# A nanobody interface with Bacillaceae acylphosphatase

Target, acylphosphatase from Bacillaceae: MECWLMKVYGRVQGVGFRYFTQTEALTLNINGWAKNEDDGTVTVYAIGTASSLEAFLTKVETGPPFAKVKKVTVNKQEEWTNPSTFQIR

Starting nanobody binder, numbered sequentially along the chain: QVQLQESGGGLVQAGGSLRLSCAASGRTFGIITMAWFRQTPGKEREFVAAIELFDGNPLYADSVKGRLTISRGNAKNTVSLQMNVLKPDDTAVYYCAAYWLTLTDSRLYWGQGTQVTVSS

This is the structural model for those sequences.
């Protein structure tokens, strides 16, 4: 089990990005949350197996239909708590 | 199945205003976002604006900021695009789109489009 903190840049707020991300996370058994940031980015906190997180990152890089993802940064966390679900914040 | 019906298009003088509307019908339960795109002949559809239906959070293309406003309509699953200070460059077919999402399925729905023509 690993924890990735991702920052998503682009046309990514107002387009259902957090809901898309939640749905993909549930499909891949990923816990965490997605949050719109004041700077226009989306932060995604994701906990799962390494293989599930790689698949999840591919989905996040694609985004929902109205999004245009420019960049996703990934910072692997050394300490983390596992929430029981995937939340929209 | 979801059907999208646009209305409100037409011919207007530069500097004028139009209000477009889009109503969704059918299995609308799963619609989470509605959007407007526009297209001129020979070009790909260009994003104009989108809005998340649950929280009303909008997004605009840079080219239309300050002139166009997307909002949720009075009727359920309806959005509108208020278009002010129209320019000839805004001439296009305007398409409504809806992003439909459940745990097991996702769909993208398009309307038939409505023509907006801005004369100089």
């Amino acid at each position: 089990m690993e924890c990735w903190l991702m920052k998503v840049y682009g046309r990514v707020q107002g387009v259902g990005f957090r809901y898309f991300t939640q749905t993909e996370a549930l499909t891949l058994n990923i816990n965490g949350w997605a949050k719109n940031e004041d700077d226009g980015t989306v932060t995604v906190y994701a906990i799962g197996t390494a293989s599930s997180l790689e698949a999840f990152l591919t989905k996040v890089e694609t985004g929902p239909p109205f999004a245009k993802v420019k960049k996703v940064t990934v910072n692997k966390q050394e300490e983390w708590t596992n929430p029981s679900t995937f939340q929209i914040r | 199945q979801v059907q999208l019906q646009e209305s409100g298009g037409g011919l207007v003088q530069a500097g004028g205003s139009l209000r477009l509307s889009c109503a969704a019908s059918g299995r609308t339960f799963g619609i989470i976002t509605m959007a407007w795109f526009r297209q001129t002949p020979g070009k790909e559809r260009e994003f104009v604006a989108a809005i998340e239906l649950f929280d009303g959070n909008p997004l605009y293309a840079d080219s239309v900021k300050g002139r166009l406003t997307i909002s949720r309509g009075n009727a359920k699953n309806t959005v509108s695009l208020q278009m002010n200070v129209l320019k000839p460059d805004d001439t296009a077919v305007y398409y409504c789109a809806a992003y439909w999402l459940t745990l097991t399925d996702s769909r993208l729905y398009w309307g038939q489009g409505t023509q907006v023509t801005v004369s100089s």

All structures and binding outcomes here are computed predictions, and none has been measured.

## CDR2 and CDR3 contacts

Round 1 examines three binder swaps: Phe54 to Asp, Asn57 to Gln and Tyr99 to Ile. Predicted binding is greatly diminished. Originally, Phe54 rests on target Tyr19, Asn57 grazes the surface, and Tyr99 covers target Pro64, Pro65 and Phe66. The variant cannot be placed reliably, so blaming the missing aromatic rings is only an inference. The starting design remains the incumbent.

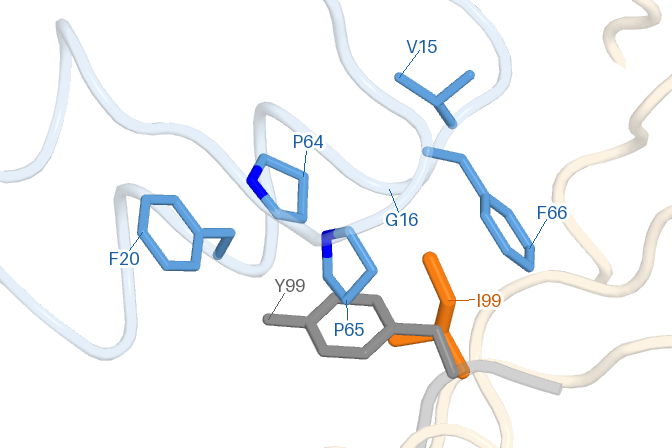
Tyr99 to Ile, with the old side chain gray, the new one orange, and target residues including Pro64, Pro65 and Phe66 blue. The close-ups each come from a single predicted structure, whose polar contacts are dashed; some don't hold up in repeat predictions, and the text doesn't count them.

Under Ala35 to Val and Asp55 to Trp, in round 2, the modelled interface becomes weaker. Position 35 still meets target Phe66, but binder Thr33 no longer does. Trp55 lies against target Arg18, Tyr19 and Ile88, which may not compensate for losing the aspartate's salt bridge to that arginine.

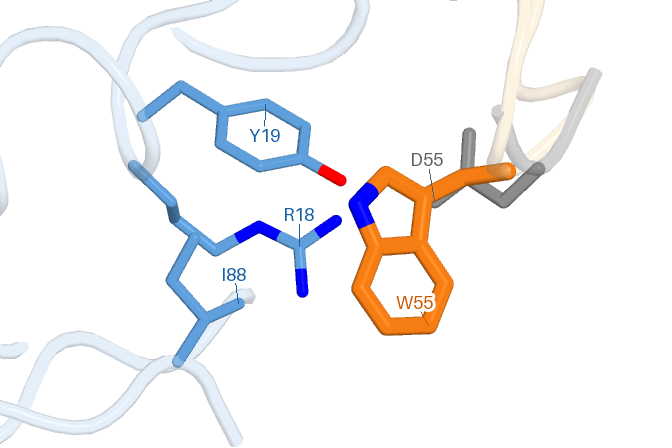
Asp55 to Trp, with target Arg18, Tyr19 and Ile88.

By the model's reckoning, round 3's Thr102 to Ser variant binds about as well as the incumbent, which stays. Either side chain only brushes target Thr23, so the threonine methyl seems to contribute little.

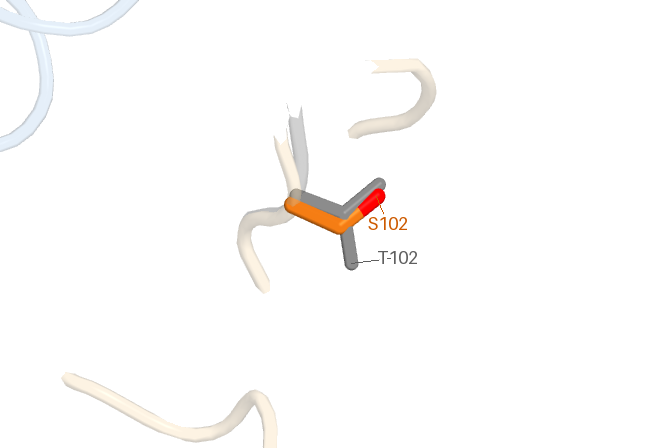
Thr102 to Ser, with no target residue near enough to draw.

## The surface facing target Val15 and Phe66

In round 4, Ala50 to Leu with Leu108 to Phe is predicted to impair binding severely. The incumbent's Ala50 lightly touches target Gly14 and Val15, while Leu108 sits against target Pro65 and Phe66. Both swaps add bulk and might crowd these loops, but no dependable pose emerges to confirm this.

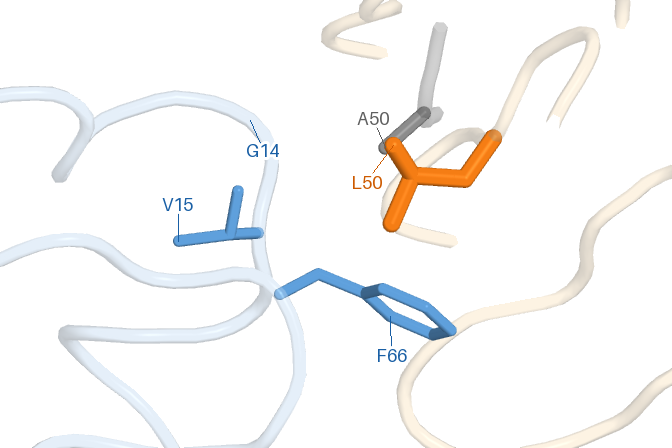
Ala50 to Leu, with target Gly14, Val15 and Phe66.

Round 5 combines Ala50 to Met, Ile51 to Val and Leu103 to Gly, and its predicted binding falls far below the incumbent's. Met50 makes fuller contact than alanine, reaching target Gly14, Val15 and Phe66. Position 51 still skims target Gly14, and Gly103 gives up a faint contact with target Leu26. These contacts do not explain so large a drop.

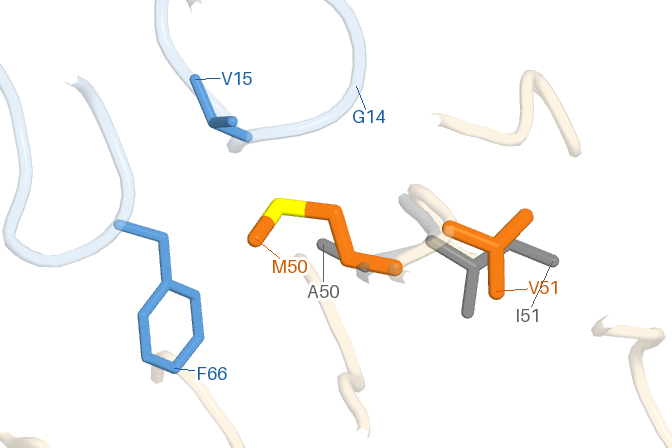
Ala50 to Met and Ile51 to Val, with target Gly14, Val15 and Phe66.

With Thr33 to Ile and Thr102 to Ile, the round 6 variant is expected to bind far worse. Thr33 nestles against target Val15 and Phe66 and hydrogen-bonds to the target Gly16 backbone, whereas Thr102 is peripheral. Isoleucine may be too large at position 33, although the variant's placement is too uncertain to tell.

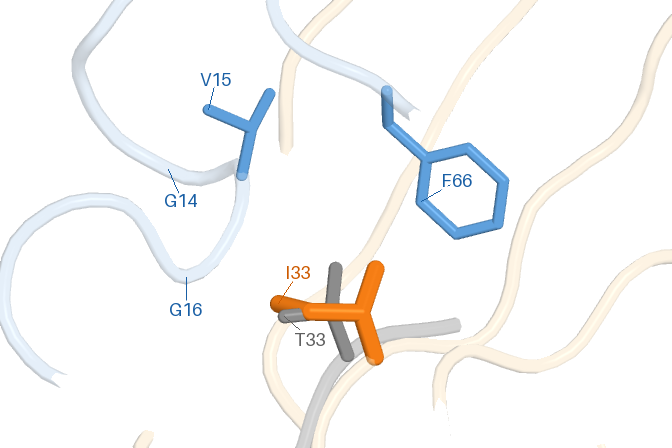
Thr33 to Ile, with target Gly14, Val15, Gly16 and Phe66.

## The acidic pair in CDR2 and the neighbouring loops

Round 7 tests Asp55 to Ala and Leu108 to Lys. Computed binding is diminished. Alanine cannot keep the salt bridge to target Arg18, and binder Phe54 loses its contact with target Tyr19. Lys108 still lies along target Pro65 and Phe66. Either the missing bridge or a charge beside this nonpolar patch could be responsible.

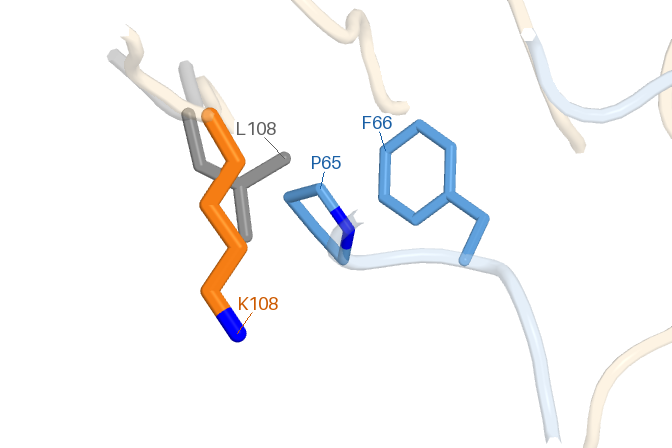
Leu108 to Lys, with target Pro65 and Phe66.

Under round 8's Thr33 to Val, Glu52 to Asn and Asn57 to Leu, the predicted interface becomes much weaker. Val33 keeps threonine's packing without its hydrogen bond, and Leu57 finds no lasting contact. Shorter and neutral, Asn52 loses glutamate's hydrogen bond to the target Gly16 backbone and its salt bridge to target Arg18. Binder Asp55 loses its bridge too, making the loss of charge pairing a plausible cause.

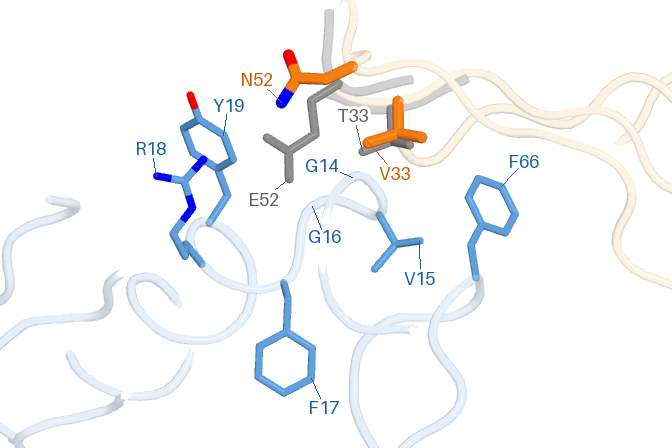
Thr33 to Val and Glu52 to Asn, with target Gly14 through Tyr19 and Phe66.

The model rates round 9's Phe29 to Asp variant about level with the incumbent, and the swap is not kept. Neither residue at this CDR1 position engages the target consistently, which probably explains the tolerance for such different chemistry.

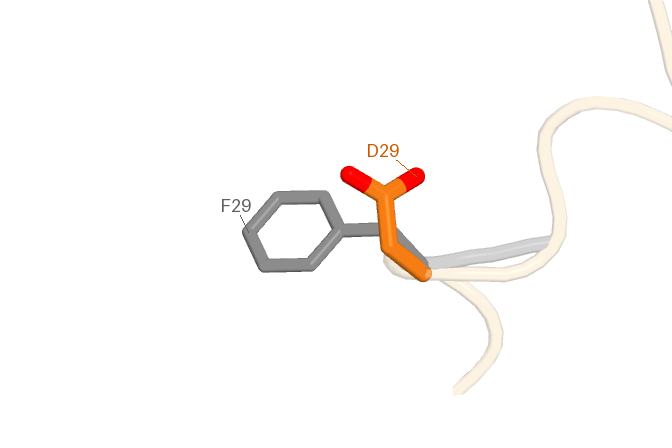
Phe29 to Asp, with no target residue close enough to show.

In round 10, Glu52 to Pro with Asp55 to Tyr sharply impairs predicted binding. Pro52 retains only a contact with target Gly14, and both salt bridges to target Arg18 vanish. Tyr55 hydrogen-bonds to target Tyr19, but binder Ile32 and Phe54 come away from that ring. The new bond apparently cannot offset these losses.

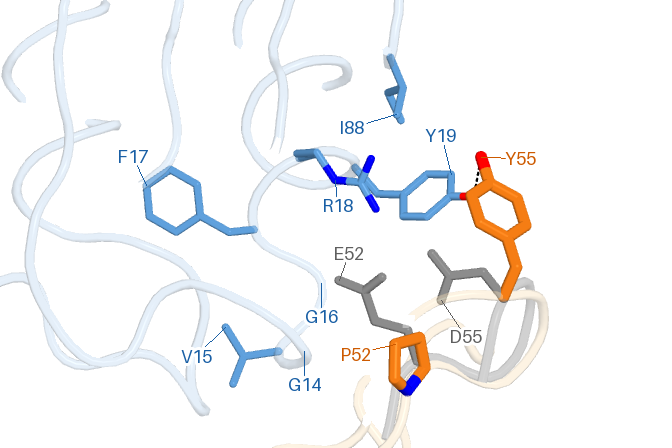
Glu52 to Pro and Asp55 to Tyr, with target Gly14 through Tyr19 and Ile88.

## The flanks of CDR2 and CDR3

Round 11 introduces Phe54 to Tyr and Leu108 to Ile, and modelled binding roughly parallels the incumbent's. Tyr54 preserves the contact with target Tyr19, as Ile108 does those with target Pro65 and Phe66, consistent with conservative swaps. The starting design is retained.

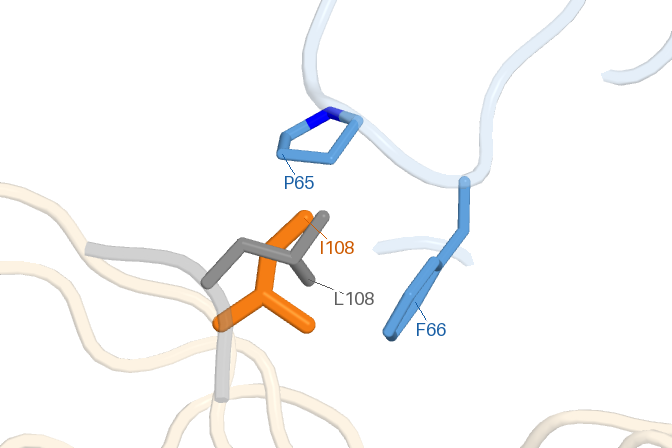
Leu108 to Ile, with target Pro65 and Phe66.

Round 12's Pro58 to Thr variant is expected to bind better, and it becomes the incumbent. Proline has no steady contact, and threonine only grazes target Gln13 and Gly14, but binder Asp55 gains a hydrogen bond to target Tyr19. Removing proline's backbone constraint may let CDR2 settle more favorably.

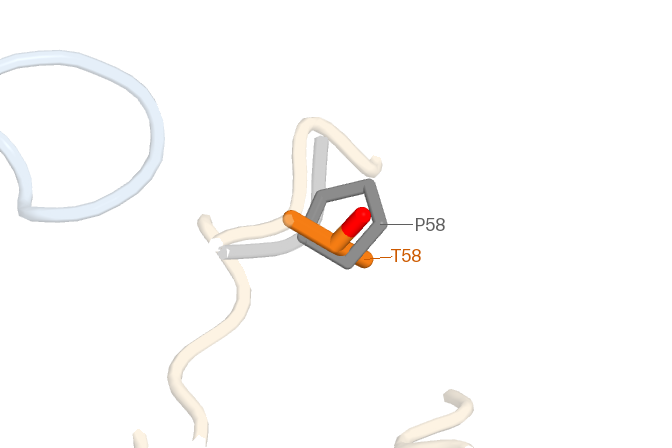
Pro58 to Thr, with no target residue within drawing range.

Round 13 examines Thr33 to Val and Asn57 to Val. Predicted binding is enhanced, and both swaps carry forward. Val33 stays against target Val15 and Phe66, so threonine's lost hydrogen bond appears dispensable. Val57 rests on target Gly14, which asparagine only brushes, and binder Glu52 gains a hydrogen bond to that glycine's backbone. A closer fit to this loop may explain the gain, though neither swap can be credited alone.

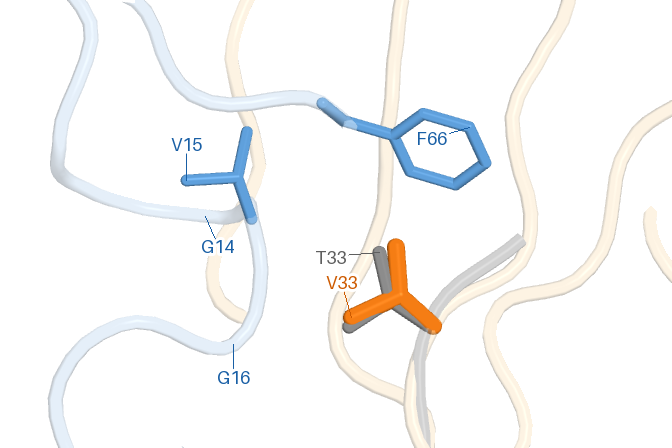
Thr33 to Val, with target Gly14, Val15, Gly16 and Phe66.

Under Leu59 to Asp, Arg107 to Lys and Leu108 to Ala, in round 14, the computed interface becomes stronger, and all three swaps join the incumbent. Asp59 only skims target Arg11, where leucine packs, and Lys107 makes a faint new contact with target Pro65. Ala108 still meets target Pro65 and Phe66, and binder framework residue Trp110 now reaches the latter, perhaps because alanine leaves room. The gain comes despite binder Phe54 and Leu103 losing their packing against target Tyr19 and Leu26, respectively.

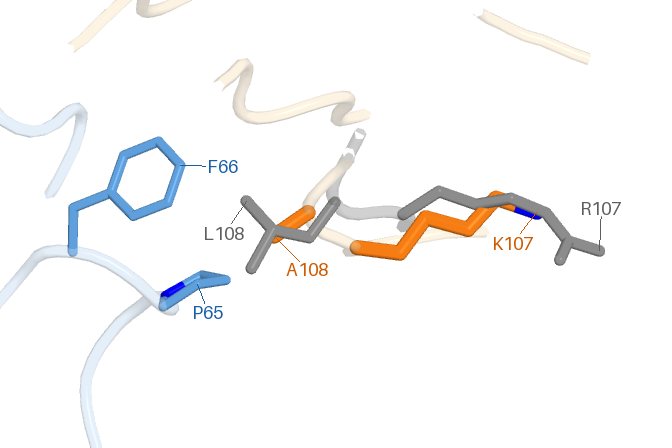
Leu108 to Ala and Arg107 to Lys, with target Pro65 and Phe66.

By the model's estimate, round 15's variant, Asp59 to Leu with Tyr99 to Trp, is a weaker binder than the incumbent. Leu59 sits more firmly on target Arg11 and Gln13, while Trp99 keeps tyrosine's contacts and adds target Gly16 and Phe20. Packing increases at both positions, so the contacts leave the decline unexplained.

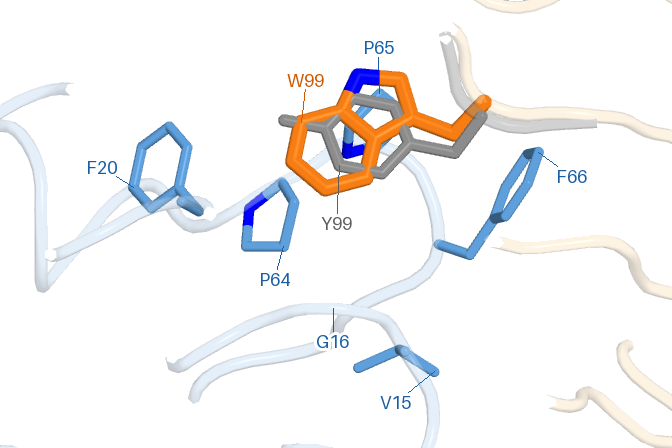
Tyr99 to Trp, with target residues including Gly16, Phe20 and Phe66.

In round 16, Asp55 to Tyr, Asp59 to Val and Ala97 to Val together are predicted to impair binding. Tyr55 trades the salt bridge to target Arg18 and hydrogen bond to target Tyr19 for packing against target Tyr19 and Ile88. Val59 leans on target Arg11 and Gly14, and position 97 stays on target Phe66. Binder Leu103 regains target Leu26, but binder Glu52 loses its backbone bonds to target Gly14 and Val15 and its contact with target Tyr19. The weakened polar network plausibly outweighs the added packing.

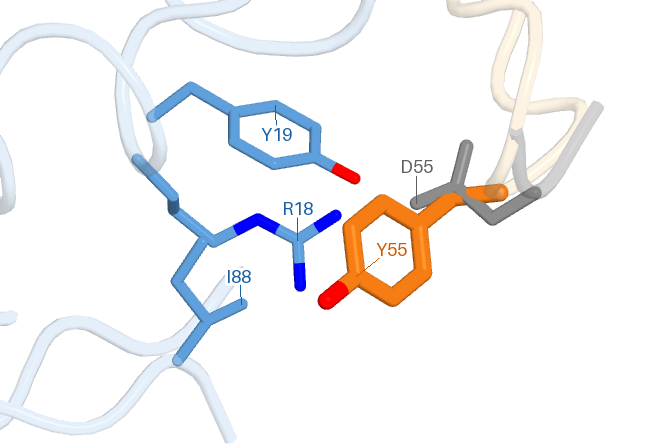
Asp55 to Tyr, with target Arg18, Tyr19 and Ile88.

## The whole interface

The best design comes from round 14, with a confidently modelled interface and far better predicted binding than the start. It carries Thr33 to Val, Asn57 to Val, Pro58 to Thr, Leu59 to Asp, Arg107 to Lys and Leu108 to Ala.

Final sequence: QVQLQESGGGLVQAGGSLRLSCAASGRTFGIIVMAWFRQTPGKEREFVAAIELFDGVTDYADSVKGRLTISRGNAKNTVSLQMNVLKPDDTAVYYCAAYWLTLTDSKAYWGQGTQVTVSS

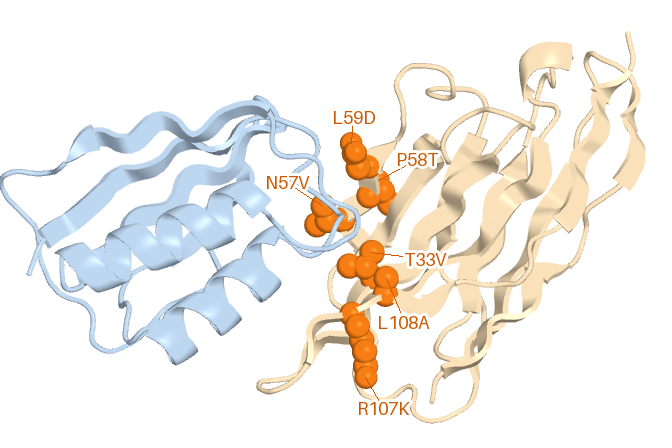
The final complex, with the target pale blue, the binder pale orange, and side chains that differ from the start as orange spheres.

The predictions favor acidic side chains at binder positions 52 and 55. Both pair with target Arg18, while Glu52 hydrogen-bonds to the target backbone from Gly14 to Gly16. They also favor surrounding target Phe66 with the binder's compact Val33, Ala35, Ala97 and Ala108 and aromatic Phe37, Tyr99 and Trp110. Hydrophobic Ile32 and Leu101 cover target Tyr19, Phe47 meets target Arg11, and Val57 meets target Gly14. Threonine in place of proline at position 58 is the only predicted gain traced to a single swap.

Designs fare worse in the predictions when they remove either acid, enlarge binder position 35, 50 or 97, put isoleucine at 33, or replace Tyr99, although each of these changes is tested only in combination. Added bulk, even when it adds contacts, is best avoided where it displaces the polar interactions of CDR2.